Target, the methicillin resistance regulatory protein MecI from Planctomycetia: MSRPDDLPALSEAQWEIMNLVWDRGECSVADVWKVLQERRGVARNTVQTLMIRLKEKGWLSAREVDGAFLFTPTVSRDCSQQSTVQRLIETVFNGSAEGLVLSLLHGGALSTGEVERLRRLIASSRKKES

Starting design, a minibinder of 63 residues: SSPREMGVALLELMLDAIRGKPPSEAERERVEELKREIEDIEDEKKREALSELANATLRAMNS

Modelled complex:
Amino acid sequence: MSRPDDLPALSEAQWEIMNLVWDRGECSVADVWKVLQERRGVARNTVQTLMIRLKEKGWLSAREVDGAFLFTPTVSRDCSQQSTVQRLIETVFNGSAEGLVLSLLHGGALSTGEVERLRRLIASSRKKES
Amino acid sequence: SSPREMGVALLELMLDAIRGKPPSEAERERVEELKREIEDIEDEKKREALSELANATLRAMNS
Repeated sequence: MSRPDDLPALSEAQWEIMNLVWDRGECSVADVWKVLQERRGVARNTVQTLMIRLKEKGWLSAREVDGAFLFTPTVSRDCSQQSTVQRLIETVFNGSAEGLVLSLLHGGALSTGEVERLRRLIASSRKKES
Repeated sequence: SSPREMGVALLELMLDAIRGKPPSEAERERVEELKREIEDIEDEKKREALSELANATLRAMNS
């Protein structure tokens, strides 16, 4: 599975398509076009071009079934979100994942159980490095 | 708000969305307000990371 850090940036239209494919797991051009035609009046050929470009950019893979292409994501939605969080850690938190976690704890976003589970995972990861 | 405070606020909203909480109009407006504040950040890498996070948060809220 491709890593999101290696993938080029997407336009808003391309993100909309990615969300549709993630929601369904697998989509033909027709599947995506039915939704985008209703929302925006987009021509089927335009949707096809956008999906082929997503495949060329490495965000989708395609297989042919009964004369039509079925597209699947190369990265999960969760992995895409993880890449965004990793970049935040690197820039805003100066590479300190601990700093991010401590800030989330301070803000109350994590339950007591989630906090304890996270602390154990972090401690386990650090021991493997030494 | 500092870049760290902005990042935490956005992550909290994203976590709520991932957990299935329906977003309120006030929460959507908060993200849009944060996007405006992010544009004033001088550090390009911090600005880009927070802008990406804000857009991802909105996408999660709109799913």

The site is mostly helical. The binder's first and third helices cover a hydrophobic patch formed by target L88, V92, F93 and L100, and the third continues past target R87 and T84 toward W15. Every structure and outcome here comes from computational models of the complex, with nothing measured. Each variant is built on the best design so far, called the template, and compared with it.

What happens when the binder takes R4W, R19G and L50F together? In the first helix, R4 rests on target V92 and F93, while R19 hydrogen-bonds to the backbone of target A109 and pairs with E114. In the third, L50 lies against target L88 and V92.

The predicted effect is negative, and the starting design remains the template. The variant cannot be placed reliably on the target. Two aromatic rings may crowd the patch, or glycine may loosen the helix, but the causes cannot be separated.

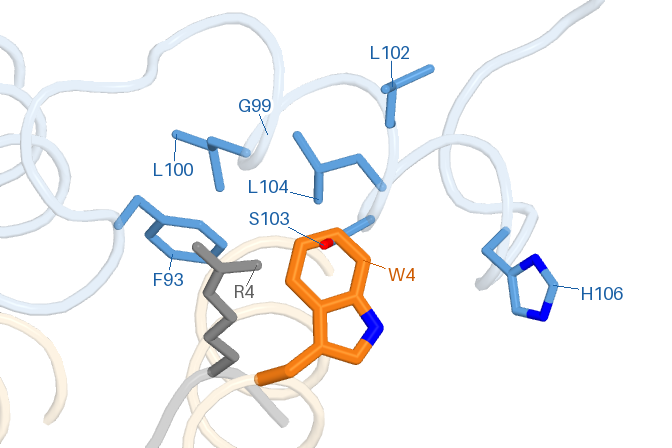
R4W is shown near target F93, L100 and S103, with the variant laid onto the template's pose, the old side chain gray, the new one orange and target residues blue. In every panel, a dashed line is a polar contact in that particular model; the text counts only contacts that most of the models share.

How does R4V fare alone, replacing the arginine that lies on target V92 and F93?

Predicted binding is reduced, so the swap is dropped. No dependable pose emerges to explain why. Valine is short, branched and less suited to helices, so it may be a poor substitute for arginine's long carbon stem.

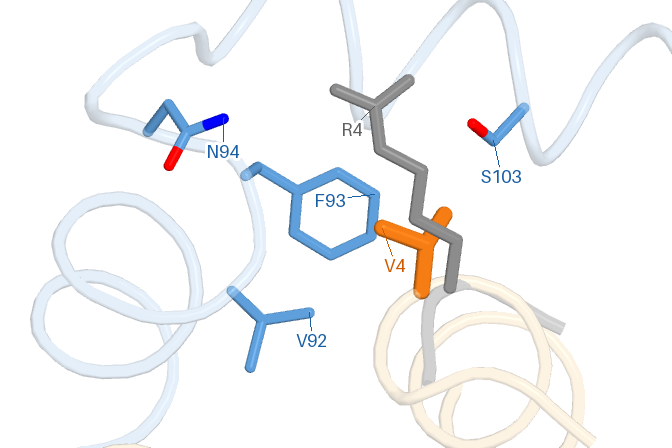
R4V appears beside target V92, F93 and N94.

What follows from R59Q, near the end of the third helix, where arginine leans on target W15?

This swap is predicted to be helpful and enters the template. Glutamine keeps the contact with target W15, adds one with E16 and hydrogen-bonds to the backbone of target E12. Its compact amide probably fits this polar edge better than arginine's large head group.

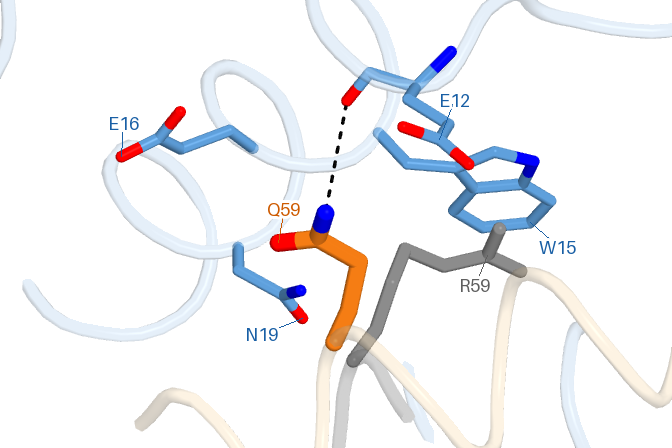
R59Q is drawn with target E12, W15, E16 and N19.

What do R19Y and K46I do together? Binder R19 bonds to target A109 and E114, and K46, in the third helix, lies across target T91 and V92.

The pair is predicted to be very damaging and is discarded. The modelled arrangement is too uncertain to supply contacts. Both swaps replace a flexible, charged side chain with a stiffer, neutral one, and either could be responsible.

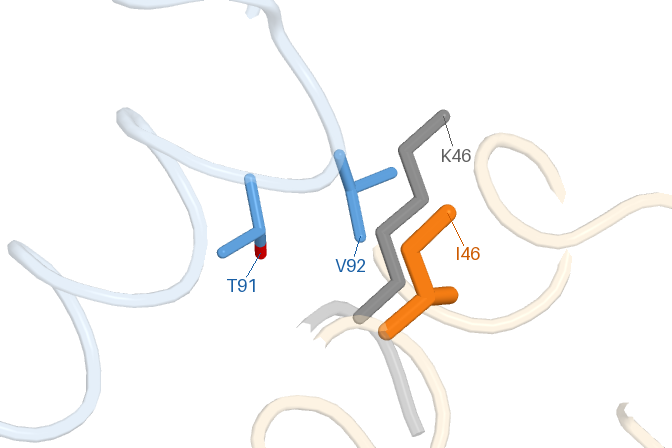
K46I is shown next to target T91 and V92.

How does the binder respond to P3Y with E52W? P3 begins the first helix against target V92. E52, in the third, touches target W15, hydrogen-bonds to T84 and forms a salt bridge with R87.

Predicted binding is greatly reduced, and the template stands. Again there is no trustworthy placement. Tryptophan cannot keep the salt bridge, which is a plausible cost, although the added bulk at binder position 3 may also matter.

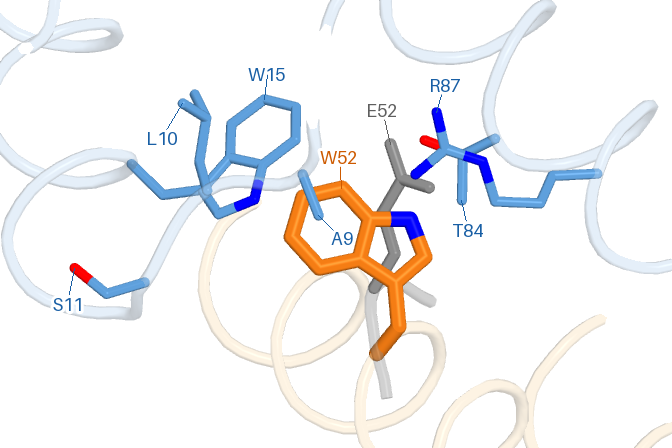
E52W appears among target A9, W15, T84 and R87.

What comes of A56F, at a third-helix alanine that has no consistent contact with the target?

It is predicted to be highly advantageous, and the variant becomes the template. The ring settles among target W15, W22, S80, Q81 and T84. Elsewhere, binder V8 gains contact with target F93, while binder R4 loses a hydrogen bond to that residue's backbone. Phenylalanine likely fills a tryptophan-lined hollow that alanine is too small to reach, burying nonpolar surface on both partners.

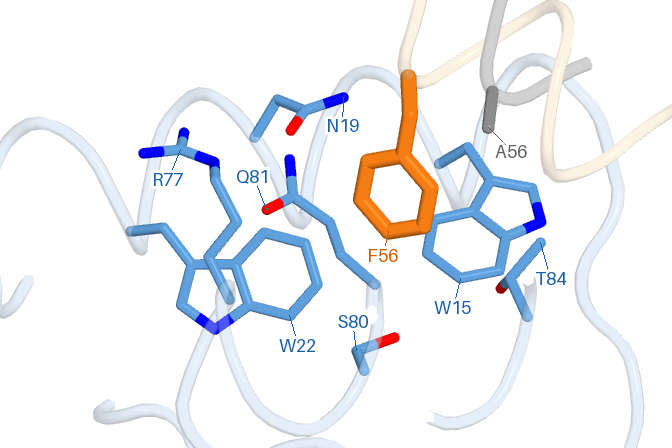
A56F is drawn with target W15, W22, S80, Q81 and T84.

What is the effect of R19A plus Q59Y? Binder R19 still bonds to target A109 and E114, and Q59 now rests on target N19.

The predicted effect is strongly negative, so neither swap is kept. With no reliable model of the complex, the loss of arginine's bonds cannot be distinguished from the arrival of a bulky tyrosine.

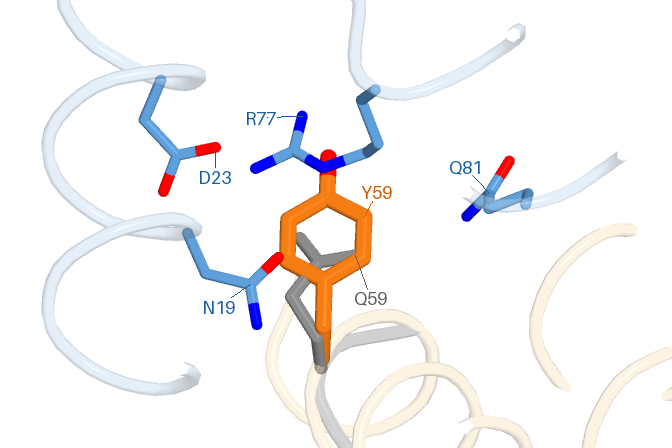
Q59Y is shown near target N19, D23, R77 and Q81, with the variant laid onto the template's pose.

And if Q59Y comes with E52D? Binder Q59 touches target N19, while E52 engages target W15, T84 and R87.

This combination is predicted to be very harmful, leaving the template as it is. D52 keeps the salt bridge and hydrogen-bonds to target W15 and T84, and Y59 spreads over target E12, W15, E16 and N19. Binder N55 trades target W15 for L10 and S11, binder F56 loses target W22, and binder K35 loses its salt bridge to target E12. Tyrosine, shared with the previous variant, may push the helix out of position.

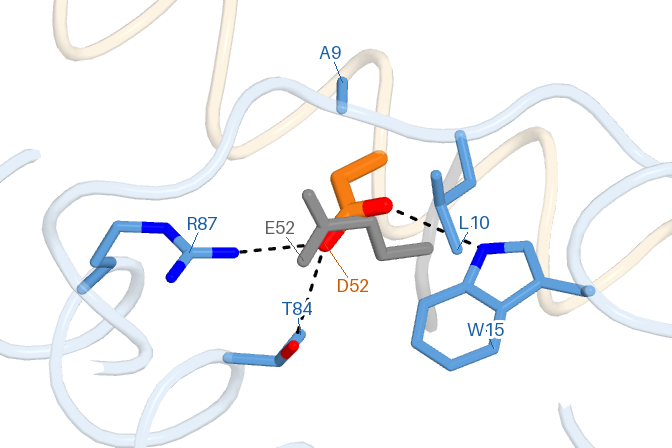
E52D appears with target A9, W15, T84 and R87.

What does L15A do, given that this first-helix leucine only grazes target A109 and L110?

Predicted binding is reduced, and leucine stays. Alanine just brushes target A109, and binder L11 loses contact with target L88. The leucine may support neighboring packing despite making little direct contact itself.

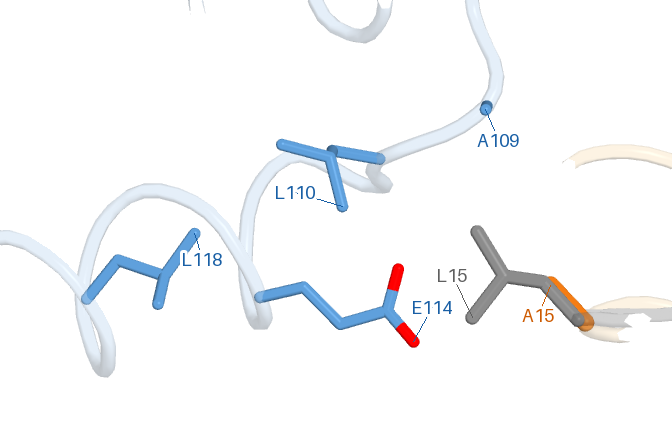
L15A is shown beside target A109, L110, E114 and L118.

How does E52D fare alongside N55H? Binder E52 contacts target W15, T84 and R87, and N55, one helical turn along, also touches target W15.

The predicted effect is positive, and both swaps join the template. D52 retains the packing and salt bridge, though not the hydrogen bond to target T84. H55 lies against target W15 and hydrogen-bonds to target E12, while binder F56 gains contact with target R77. A polar ring plausibly suits a spot between a tryptophan and an acid, but neither swap is tested alone.

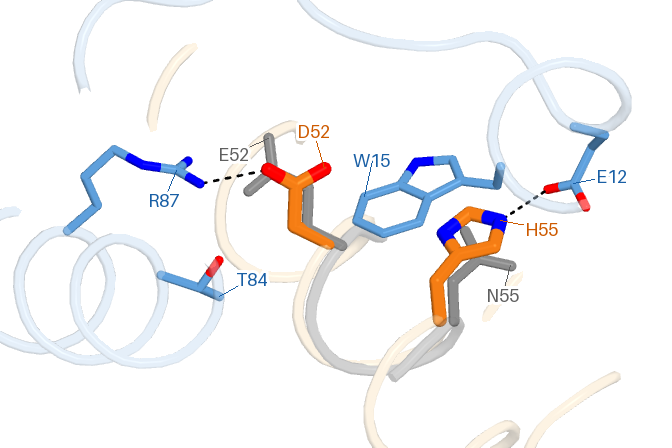
E52D and N55H are drawn with target E12, W15, T84 and R87.

What results from I18E with Q59H? In the first helix, I18 makes no lasting target contact, whereas Q59 touches target N19 and R77.

Predicted binding is improved, and both are carried forward. H59 keeps those contacts and adds a hydrogen bond to target R77, while E18 finds no regular partner. Binder R19 loses its salt bridge to target E114, and binder F56 loses target T84. The new hydrogen bond may explain the gain, although a contribution from E18 cannot be excluded.

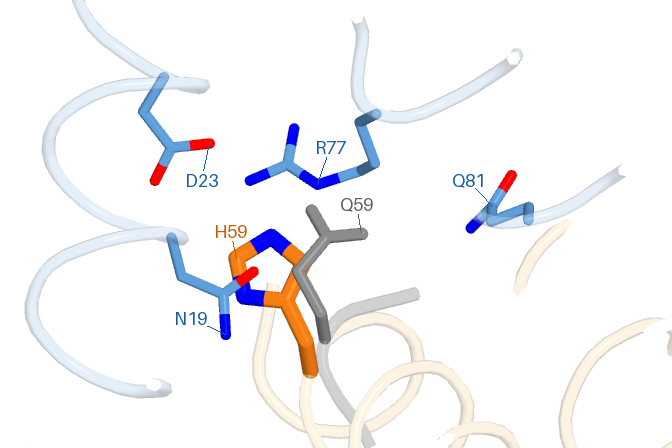
Q59H appears near target N19, D23, R77 and Q81.

What about A49N, where the third helix presents an alanine to target R87?

The swap is predicted to be harmful and is left out. Yet asparagine hydrogen-bonds to target R87 and T91 and touches L88, so the contacts do not explain the result. Stripping water from an amide beside the hydrophobic patch may cost more than the bonds repay.

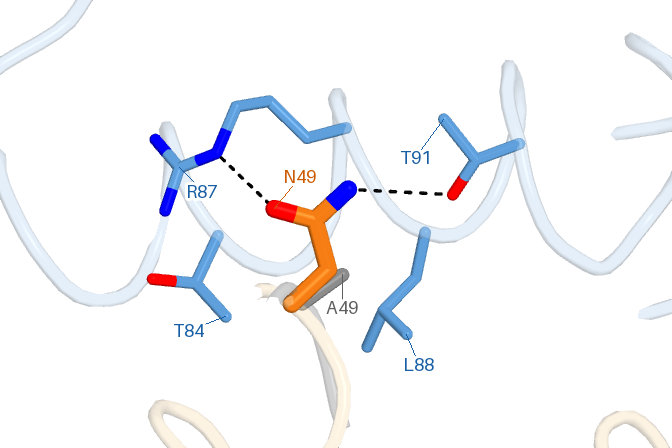
A49N is shown with target T84, R87, L88 and T91.

What happens when R4E reverses the charge of the binder residue lying on target V92 and F93?

Predicted binding is essentially unchanged, and the template keeps arginine. Glutamate covers the same two residues, while binder E18 and R19 gain salt bridges to target R117 and E114, respectively. Taken with R4V, this suggests that an extended carbon stem matters more here than the sign of the charge.

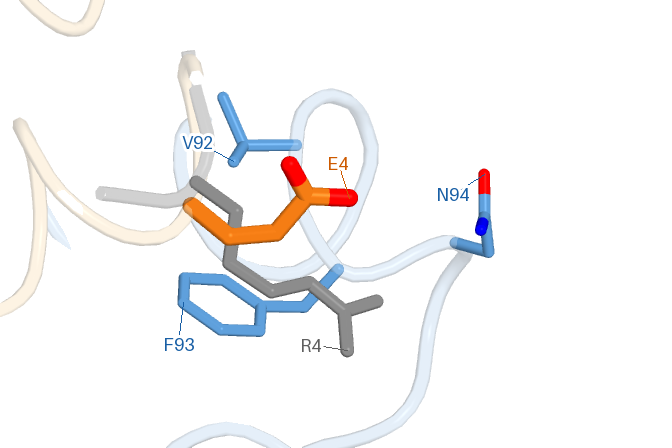
R4E is drawn beside target V92, F93 and N94.

How does H59L turn out, replacing a histidine that touches target N19 and hydrogen-bonds to R77?

It is predicted to be damaging, so histidine remains. Leucine contacts target W15 and N19, but its side chain cannot hydrogen-bond. Among other shifts, binder H55 loses its bond to target E12, and binder F56 exchanges target R77 for T84. The lost polar bonds probably outweigh the gains.

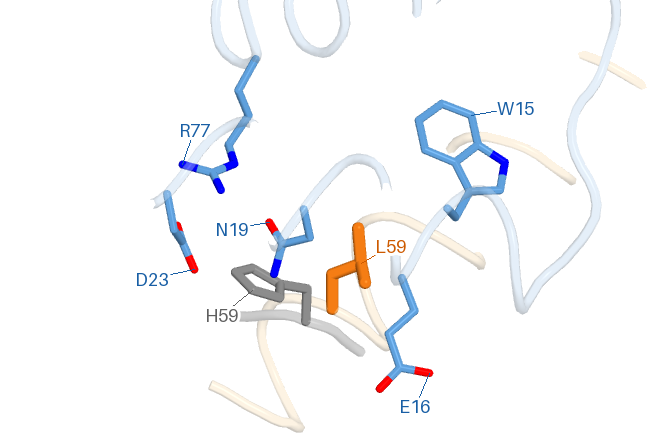
H59L appears with target W15, N19 and R77.

What does L53M bring to the third helix, where leucine now only skims target T84 and L88?

The swap is predicted to be tolerated but offers no clear gain, and it is not adopted. Methionine meets both residues more fully, and binder A49 and F56 gain contact with target L88 and T84, respectively. Either hydrophobic side chain seems adequate.

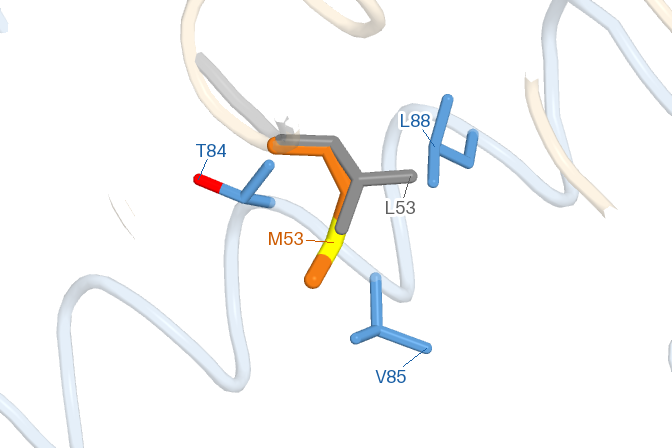
L53M is shown next to target T84, V85 and L88.

What follows when the first helix takes E12S, D16A and R19S? Binder E12 lightly brushes target L104, G107 and A109, binder D16 has no stable contact, and binder R19 now scarcely reaches target A109.

Together they are predicted to be advantageous, giving a new template. S12 and S19 only graze target L104 and E114, respectively, while the backbone of A16 hydrogen-bonds to target E114. Binder V8 reaches target L104, binder L15 meets target L118, and binder E18 hydrogen-bonds to target Q81. Smaller side chains may let the surfaces draw closer, though no single swap can be credited.

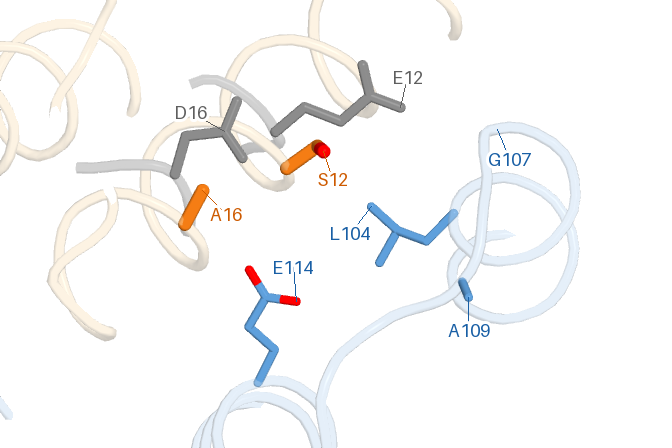
E12S and D16A are drawn with target L104, G107, A109 and E114.

How do K45Q and H59K compare with the template? K45, in the third helix, makes faint contact with target T91, and H59 touches target N19 and bonds to R77.

The pair is predicted to be harmless, with binding about level, and the template is retained. Q45 stays marginal. K59 keeps contact with target N19 and forms a salt bridge with D23, but sits close to the positive charge of target R77. Attraction and repulsion may roughly cancel.

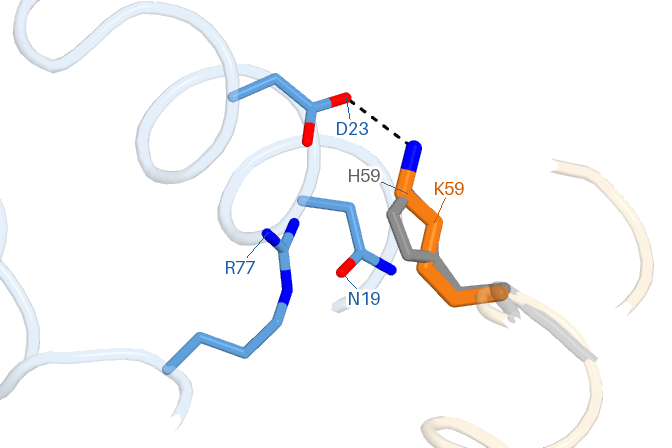
H59K appears beside target N19, D23 and R77.

The best design overall carries E12S, D16A, I18E, R19S, E52D, N55H, A56F and R59H, and its predicted binding is greatly improved over the start, with a confidently modelled interface.

Its sequence: SSPREMGVALLSLMLAAESGKPPSEAERERVEELKREIEDIEDEKKREALSDLAHFTLHAMNS

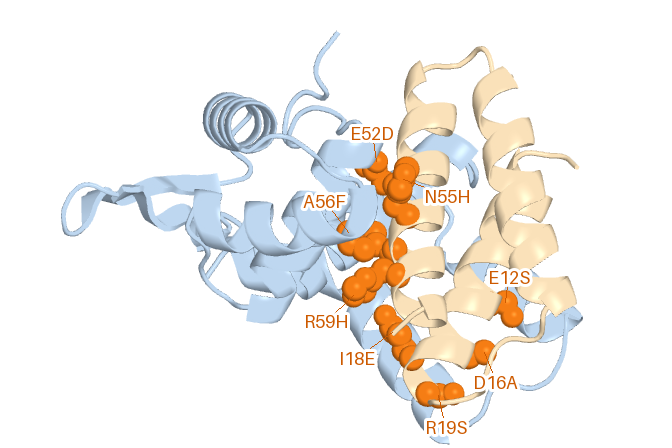
The whole final complex is shown with the target pale blue, the binder pale orange and the side chains that differ from the start as orange spheres.

Against this target, the predictions most clearly favor phenylalanine at binder position 56, seated by target W15 and W22. Around it they favor an acid at 52 facing target R87, histidine at 55 against target E12 and W15, and a polar residue at 59 near target N19 and R77, such as histidine or lysine. Binder P3, V8, L11, K46 and L50 cover the hydrophobic patch, joined by arginine or glutamate at 4. Leucine is preferred to alanine at 15, and leucine or methionine serves at 53. Small residues at 12, 16 and 19 are favored as a group, and in their company binder E18 reaches target Q81 and R117.

The predictions argue against valine at binder position 4, asparagine at 49, and leucine or probably tyrosine at 59. Aromatics at 3, 4, 19, 50 and 52, isoleucine at 46, and glycine or alanine at 19 occur only in unfavorable combinations, so they call for caution although their individual effects are unknown.